# Fitting a nanobody to a STAS/SEC14 domain

A phenylalanine on a target helix, met by several binder side chains at once, marks the site examined here. The target is a STAS/SEC14 domain-containing protein from Flavobacteriaceae, and the binder is a nanobody. All structures and binding outcomes are computational estimates, and none has been measured.

Target sequence: MSIVDYPYYQNLIHKQTIALGNLYFFKKFVVCEFKEGVNIDFDNFNEAKTAIEKQFGSSYFGFVANRIHSYSILITDAPLFNEAFKNLKAYATITYSSFSSQVFEIENHFFNFNRQKFNELDAAIHWVTQHLEETATGF

Starting nanobody: QVQLQESGGGLVQPGGSLRLSCAASGDISSIFSMGWYRQSPGKQRELVATIFDRGGAAHVYSVKGRFTISRENAKNAWYLQMNSLKPEDTGVYYCHALLRSGRDSWGQGTQVTVSS

Here is the predicted structure of the unmutated complex.
Amino acid sequence: MSIVDYPYYQNLIHKQTIALGNLYFFKKFVVCEFKEGVNIDFDNFNEAKTAIEKQFGSSYFGFVANRIHSYSILITDAPLFNEAFKNLKAYATITYSSFSSQVFEIENHFFNFNRQKFNELDAAIHWVTQHLEETATGF
Amino acid sequence: QVQLQESGGGLVQPGGSLRLSCAASGDISSIFSMGWYRQSPGKQRELVATIFDRGGAAHVYSVKGRFTISRENAKNAWYLQMNSLKPEDTGVYYCHALLRSGRDSWGQGTQVTVSS
């Protein structure tokens, strides 16, 4: 289910289309819905990185990868992602197939983020917002 | 649809080396990734290294610089070269294939023991 078909979409601040796909910016998090078959690396993610930095600056934020299409991340670039996004507090990934779920599990070995897998958008959004509220209380 | 057979385990002293082999048969072209996992006594099976059909390889932090995953296309074989072995590397090592279908296959496991 795309974020555009989900009731939470009414809270959208703005949408940005980039080469990798679509970014949907909300108050404290971004939902990404990337194209079928892309292989994300640190270089081709730069357009998304720039958009995220423009929206959130150095503030804590959440990232929701809604994998409605199958794609992969070049895991040899994981150290670059880990270094670049130190203000990413919650990284949710929604998978819809056994293949995508298993790709997530492999990827998760190489990232340092608070990164969790979900089957539904609402569960992912709830989890991300909960963790961002914890950060805002300062404990 | 893919069968995996491991070999190369054994007993070795700390600081020593071993090379594990994983021979694959069946629908090789459907393999998305091959990985080496290990299961230490009393622990869950954990990823050690992975290599993708497009060639990218990655190793977990605890073995980076000591272990190297590689492939030999002509033999449909994958390898784990293990150098500078430590007692904490002791465990049963498994090769694992993830297919593009979402199905996966495991080898039978090979014992690696690092002891004085």

Residues are numbered sequentially along each chain, without an antibody numbering scheme. At the start, the binder's Leu47, Thr50, Phe52 and Ala58 cover a largely nonpolar patch formed by target Ile75, Ile106, His109 and Phe110. The binder's Phe32, Leu98 and Gly102 meet target Phe99, Gln102 and Val103. Each design is made from, and compared with, the best so far, called the parent.

## Design 1

Should the binder carry tyrosines in place of Ala57 and Gly102, its predicted affinity falls sharply. In the parent, Ala57 of CDR2 grazes target Thr76, and the backbone of Gly102 in CDR3 hydrogen-bonds to target Gln102. The variant has no reliable pose. A ring may crowd that close backbone approach, although either edit could be responsible.

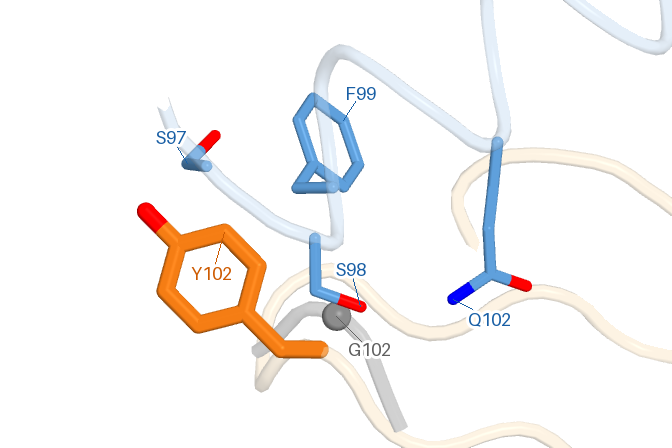
Tyrosine (orange) in place of binder Gly102 (gray), with target Ser97, Ser98, Phe99 and Gln102 in blue. Dashes in these pictures mark polar contacts in a single prediction; some don't hold up in repeat predictions, and the text doesn't count them.

## Design 2

The variant with phenylalanine in place of Ala58 and methionine in place of His59 is dropped, with far weaker predicted binding. Both positions lie in CDR2, where Ala58 rests against target Ile75 and Phe110 and His59 only brushes Phe110. The variant cannot be placed with confidence, perhaps because a space suited to a methyl group cannot hold a ring.

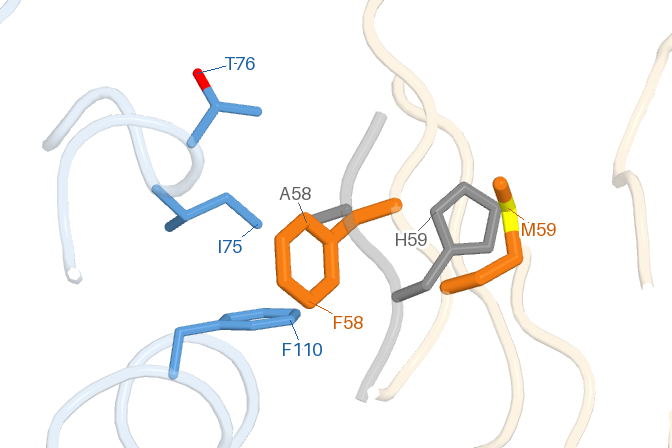
Phenylalanine and methionine in place of binder Ala58 and His59, with target Ile75, Thr76 and Phe110.

## Design 3

With proline in place of Thr50 and glycine in place of Ala58, the design is expected to come out far behind the parent. These CDR2 residues both contact target Phe110, with Thr50 also reaching Ile106 and Ala58 reaching Ile75. No dependable complex emerges. Proline removes a backbone hydrogen-bond donor and glycine removes a packing methyl group, so either could unsettle this surface.

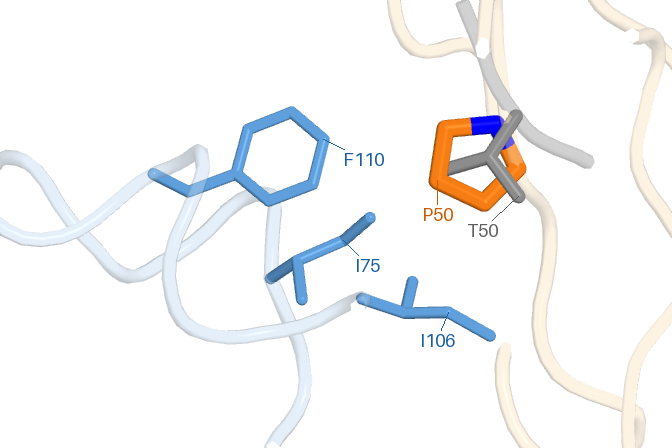
Proline in place of binder Thr50, with target Ile75, Ile106 and Phe110.

## Design 4

Glutamine in place of Phe32, with alanine in place of Ser33, is classed by prediction as strongly affinity-reducing. In CDR1, Phe32 lies against target Phe99 and Val103, while Ser33 skims Ile106. The variant finds no settled position. A polar amide is probably a poor substitute for a ring between nonpolar partners, though the edits are not separated.

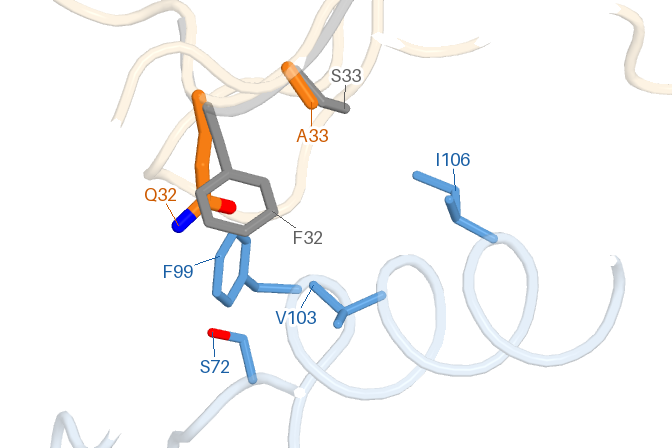
Glutamine and alanine in place of binder Phe32 and Ser33, laid onto the parent's pose, with target Ser72, Phe99, Val103 and Ile106.

## Design 5

Against the parent, tyrosine in place of Ala58 and tryptophan in place of Leu98 are predicted to make a much poorer binder. Ala58 sits against target Ile75 and Phe110, and Leu98 of CDR3 against target Phe99 and Gln102. The binding mode becomes uncertain. Both edits add bulk where the surfaces already meet, which suggests crowding.

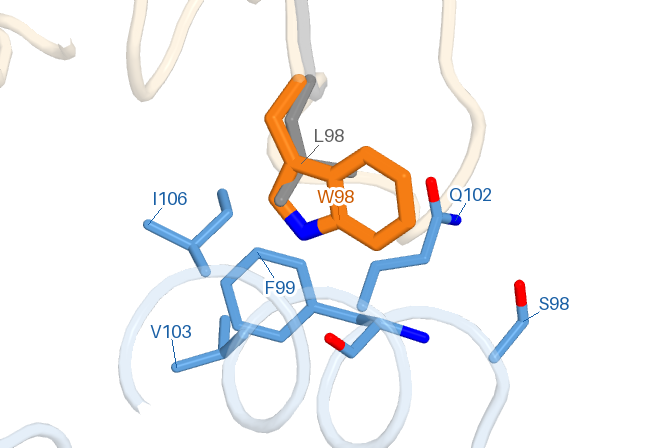
Tryptophan in place of binder Leu98, laid onto the parent's pose, with target Ser98, Phe99, Gln102, Val103 and Ile106.

## Design 6

With isoleucine in place of Met34 and glutamine in place of Leu99, predicted binding is enhanced. Position 34 in CDR1 makes no stable target contact with either side chain, and position 99 in CDR3 only grazes target Phe99 before and after. Elsewhere, binder Asp104 now packs against target Gln102. The edited residues' contacts do not explain the gain, which may come from a shift in the loops. Both edits are carried forward in the new parent.

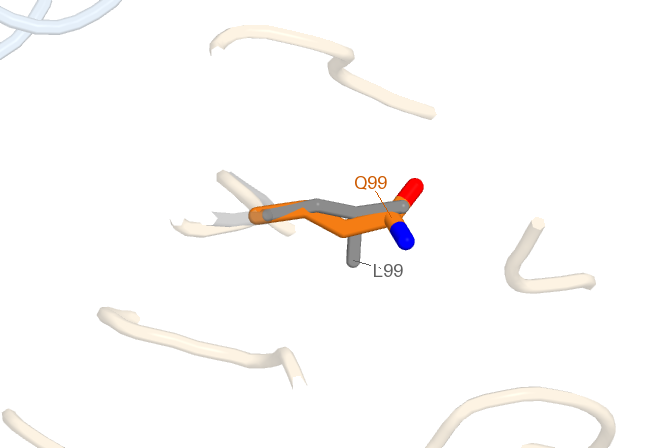
Glutamine in place of binder Leu99, with no target residue near enough to be drawn.

## Design 7

Should the binder carry tyrosine in place of Asp104, its computed affinity falls. Both side chains pack against target Gln102 from CDR3, so the contacts leave the loss unexplained. A small carboxylate may simply suit this polar neighbor better than a large ring. The parent stays.

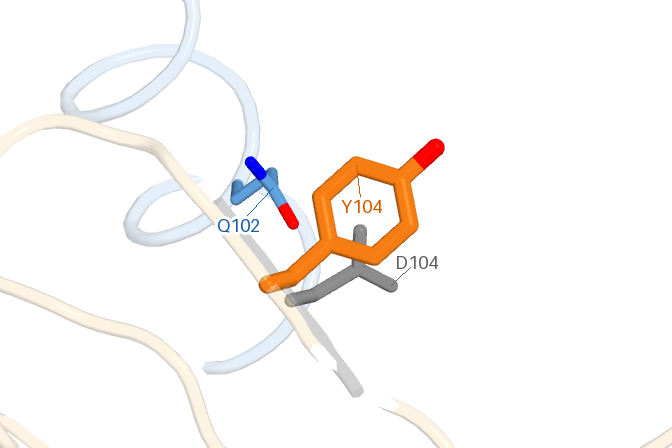
Tyrosine in place of binder Asp104, with target Gln102.

## Design 8

The variant with asparagine in place of Phe52 is set aside, as it is predicted to bind far worse. In the parent, this CDR2 ring spans target Ile75 and Ile106. The variant adopts a different pose, in which Asn52 packs against and hydrogen-bonds to target Asp122. This lone edit suggests that the ring's nonpolar packing holds the nanobody at its site, and that a hydrogen bond elsewhere does not compensate.

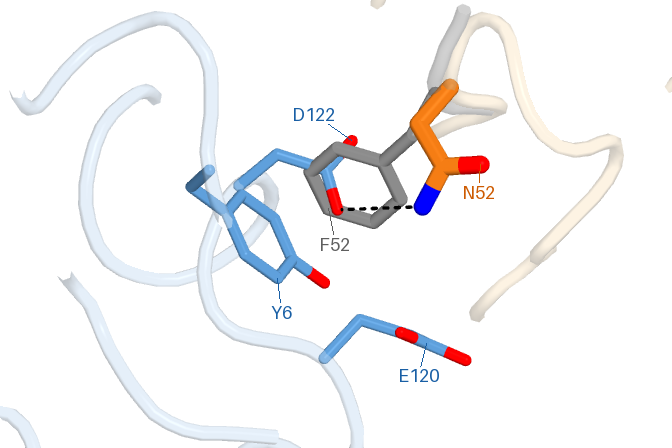
Asparagine in place of binder Phe52, with the parent laid onto the new pose, beside target Tyr6, Glu120 and Asp122.

## Design 9

If asparagine in place of Phe52 is combined with arginine in place of Leu98, the design should rank far behind the parent. The parent's Phe52 covers target Ile75 and Ile106, and its Leu98 meets target Phe99 and Gln102, but the variant has no credible pose. Since Asn52 is costly alone, little can be concluded about arginine except that it offers no rescue.

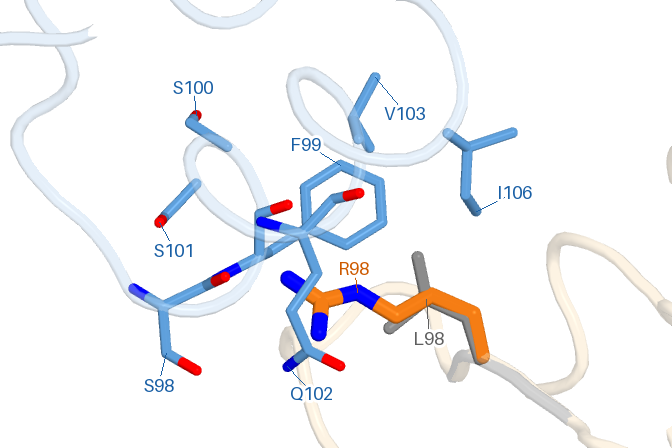
Arginine in place of binder Leu98, laid onto the parent's pose, with target residues including Ser98, Phe99, Gln102 and Val103.

## Design 10

Serine in place of Phe32, with tyrosine in place of Ser101, is computed to be strongly affinity-reducing. Ser32 still contacts target Phe99 but, unlike the ring, misses Val103. In CDR3, Ser101 had no lasting contact, and Tyr101 just reaches target Glu36.

Binder Arg100 gains packing against target Phe99. However, binder Gly102 loses the backbone hydrogen bonds it makes in the parent to target Ser98 and Gln102, and binder Asp104 leaves that glutamine. Either edit may have displaced CDR3.

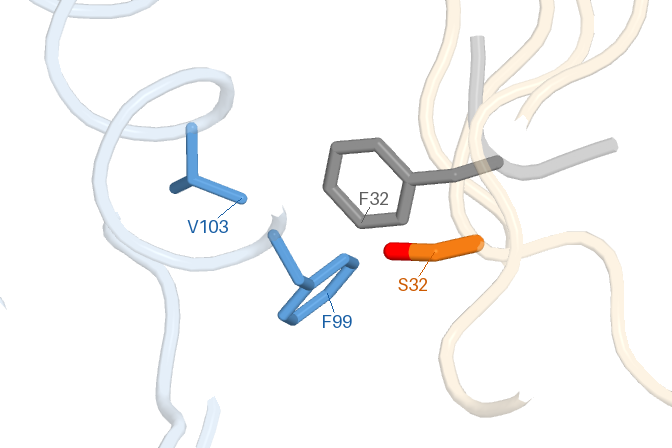
Serine in place of binder Phe32, with target Phe99 and Val103.

## Design 11

Histidine in place of Arg54 and leucine in place of Gly102 are predicted to leave a much poorer binder than the parent. Arg54 of CDR2 lightly touches target Asn39, while the Gly102 backbone bonds to target Ser98 and Gln102. No convincing complex is found. As in design 1, bulk at binder position 102 is a plausible but unisolated cause.

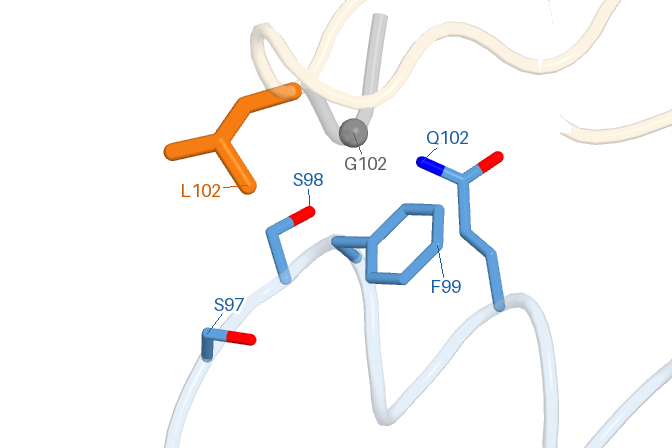
Leucine in place of binder Gly102, with target Ser97, Ser98, Phe99 and Gln102.

## Design 12

With asparagine in place of Phe52 and leucine in place of Gln99, modelled binding is greatly reduced. The second edit restores the starting residue at a position that only brushes target Phe99. The first again removes the ring from target Ile75 and Ile106, which is probably enough to explain the loss. The pose is unresolved.

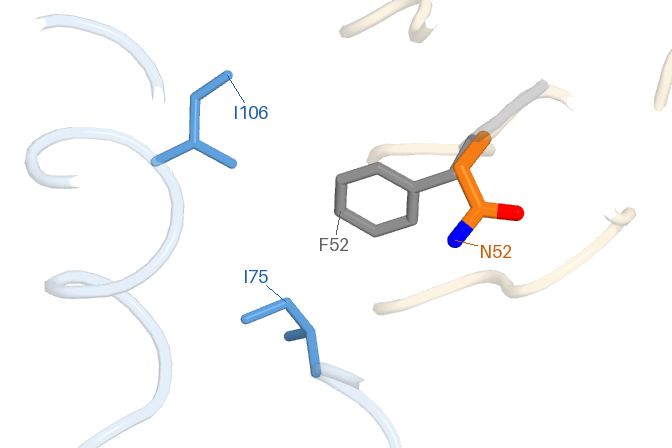
Asparagine in place of binder Phe52, laid onto the parent's pose, with target Ile75 and Ile106.

## Design 13

Should the binder carry aspartate in place of Gly56, its predicted affinity rises. This CDR2 glycine has no persistent target contact, whereas Asp56 packs against target Leu74. Nearby, binder Arg54 now packs against target Asn39 and hydrogen-bonds to Ser72. Leucine offers no partner for a charge, so the benefit probably comes from added contact and a better positioned CDR2, since aspartate allows less backbone freedom than glycine. This design becomes the parent.

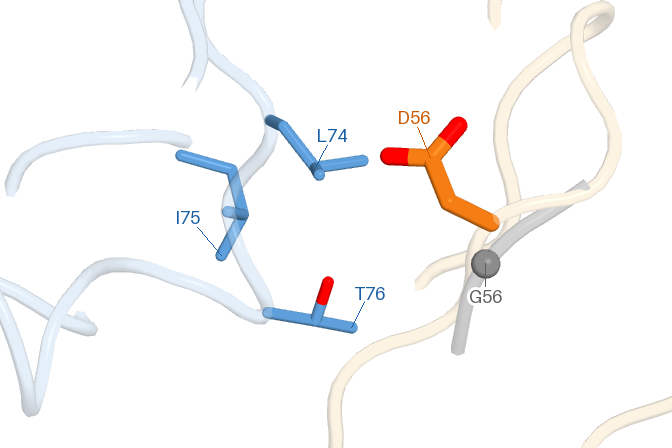
Aspartate in place of binder Gly56, with target Leu74, Ile75 and Thr76.

## Design 14

The variant with tyrosine in place of Ser33 is dropped, with weaker predicted binding. The serine only skims target Ile106, and the tyrosine packs against it, but binder Val60 in the framework loses its contact with target Phe110. The larger side chain may tilt the nanobody, gaining one contact at the expense of another.

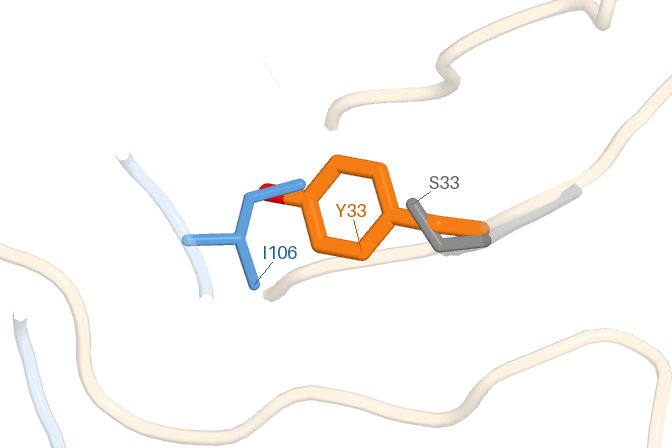
Tyrosine in place of binder Ser33, with target Ile106.

## Design 15

With tyrosine in place of Arg54 and asparagine in place of Gly102, the design is expected to come out behind the parent. Tyr54 keeps the packing against target Asn39 but lacks arginine's hydrogen bond to Ser72. The glycine's backbone bonds to target Ser98 and Gln102 give way to bonds from Asn102 to the backbone of target Ser98 and Phe99, with packing against Ser98.

Binder Asp56 also gains a hydrogen bond to the backbone of target Ile75, and binder Asp104 gains one to target Gln102. New hydrogen bonds therefore do not guarantee a better prediction, and the loss cannot be assigned to either edit.

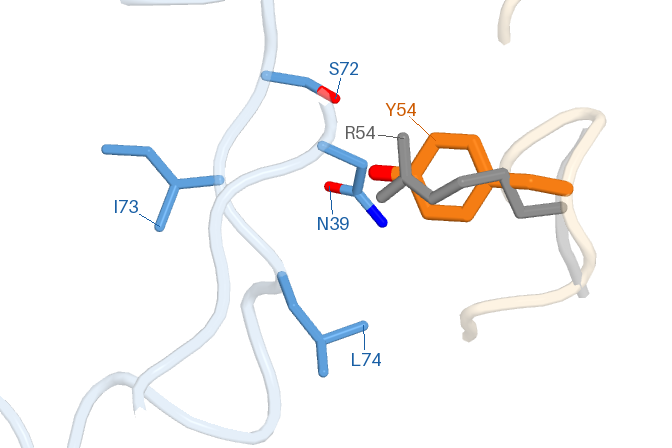
Tyrosine in place of binder Arg54, with target Asn39, Ser72, Ile73 and Leu74.

## Design 16

Leucine in place of Phe32, with phenylalanine in place of Asp56, is classed by prediction as strongly affinity-reducing. In the parent, Phe32 meets target Phe99 and Val103, and Asp56 meets Leu74. The variant cannot be reliably positioned, although both new residues are nonpolar like those partners. Shape may matter as much as hydrophobicity at one or both positions.

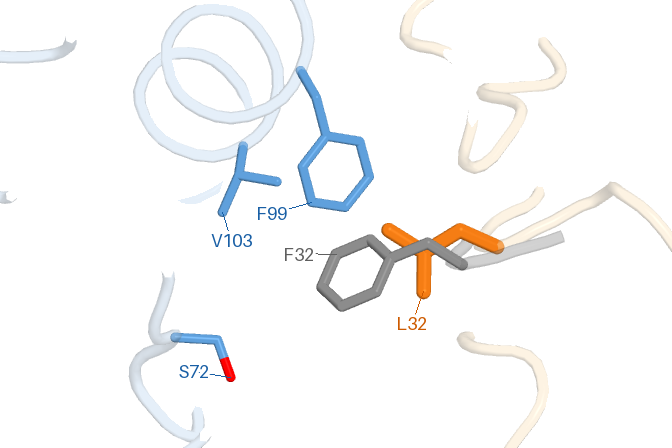
Leucine in place of binder Phe32, with target Ser72, Phe99 and Val103.

## What this target wants from a binder

The best design is design 13, which carries Ile34, Asp56 and Gln99. It is predicted to bind far better than the starting nanobody, with a moderately confident interface.

Final nanobody: QVQLQESGGGLVQPGGSLRLSCAASGDISSIFSIGWYRQSPGKQRELVATIFDRGDAAHVYSVKGRFTISRENAKNAWYLQMNSLKPEDTGVYYCHALQRSGRDSWGQGTQVTVSS

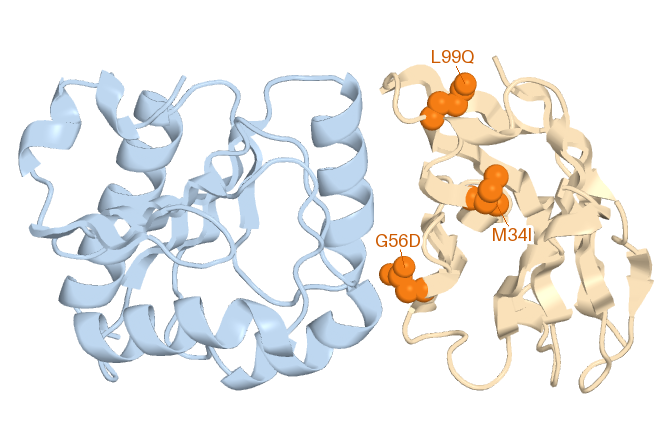
The final complex, with the target in pale blue, the binder in pale orange and side chains that differ from the start as orange spheres.

The predictions favor keeping the nonpolar center intact. The clearest case is binder Phe52, whose ring spans target Ile75 and Ile106. Binder Leu47, Thr50, Ala58 and Val60 surround target Phe110, while binder Phe32 and Leu98 cover target Phe99. An aromatic ring at 32, alanine at 58 and leucine at 98 appear preferable, although their replacements come only in paired edits.

At the rim, the predictions favor binder Asp56 against target Leu74, Arg54 reaching target Asn39 and Ser72, and Asp104 beside target Gln102. Binder Gly102 seems best left free of a side chain, with its backbone bonded to target Ser98 and Gln102. Ile34 and Gln99 are favored as a pair, apparently through an indirect effect.

The predictions argue against small polar replacements for the binder's central phenylalanines, against tyrosine at binder positions 33 and 104, and more tentatively against added bulk at 58, 98 and 102, where the surfaces already meet.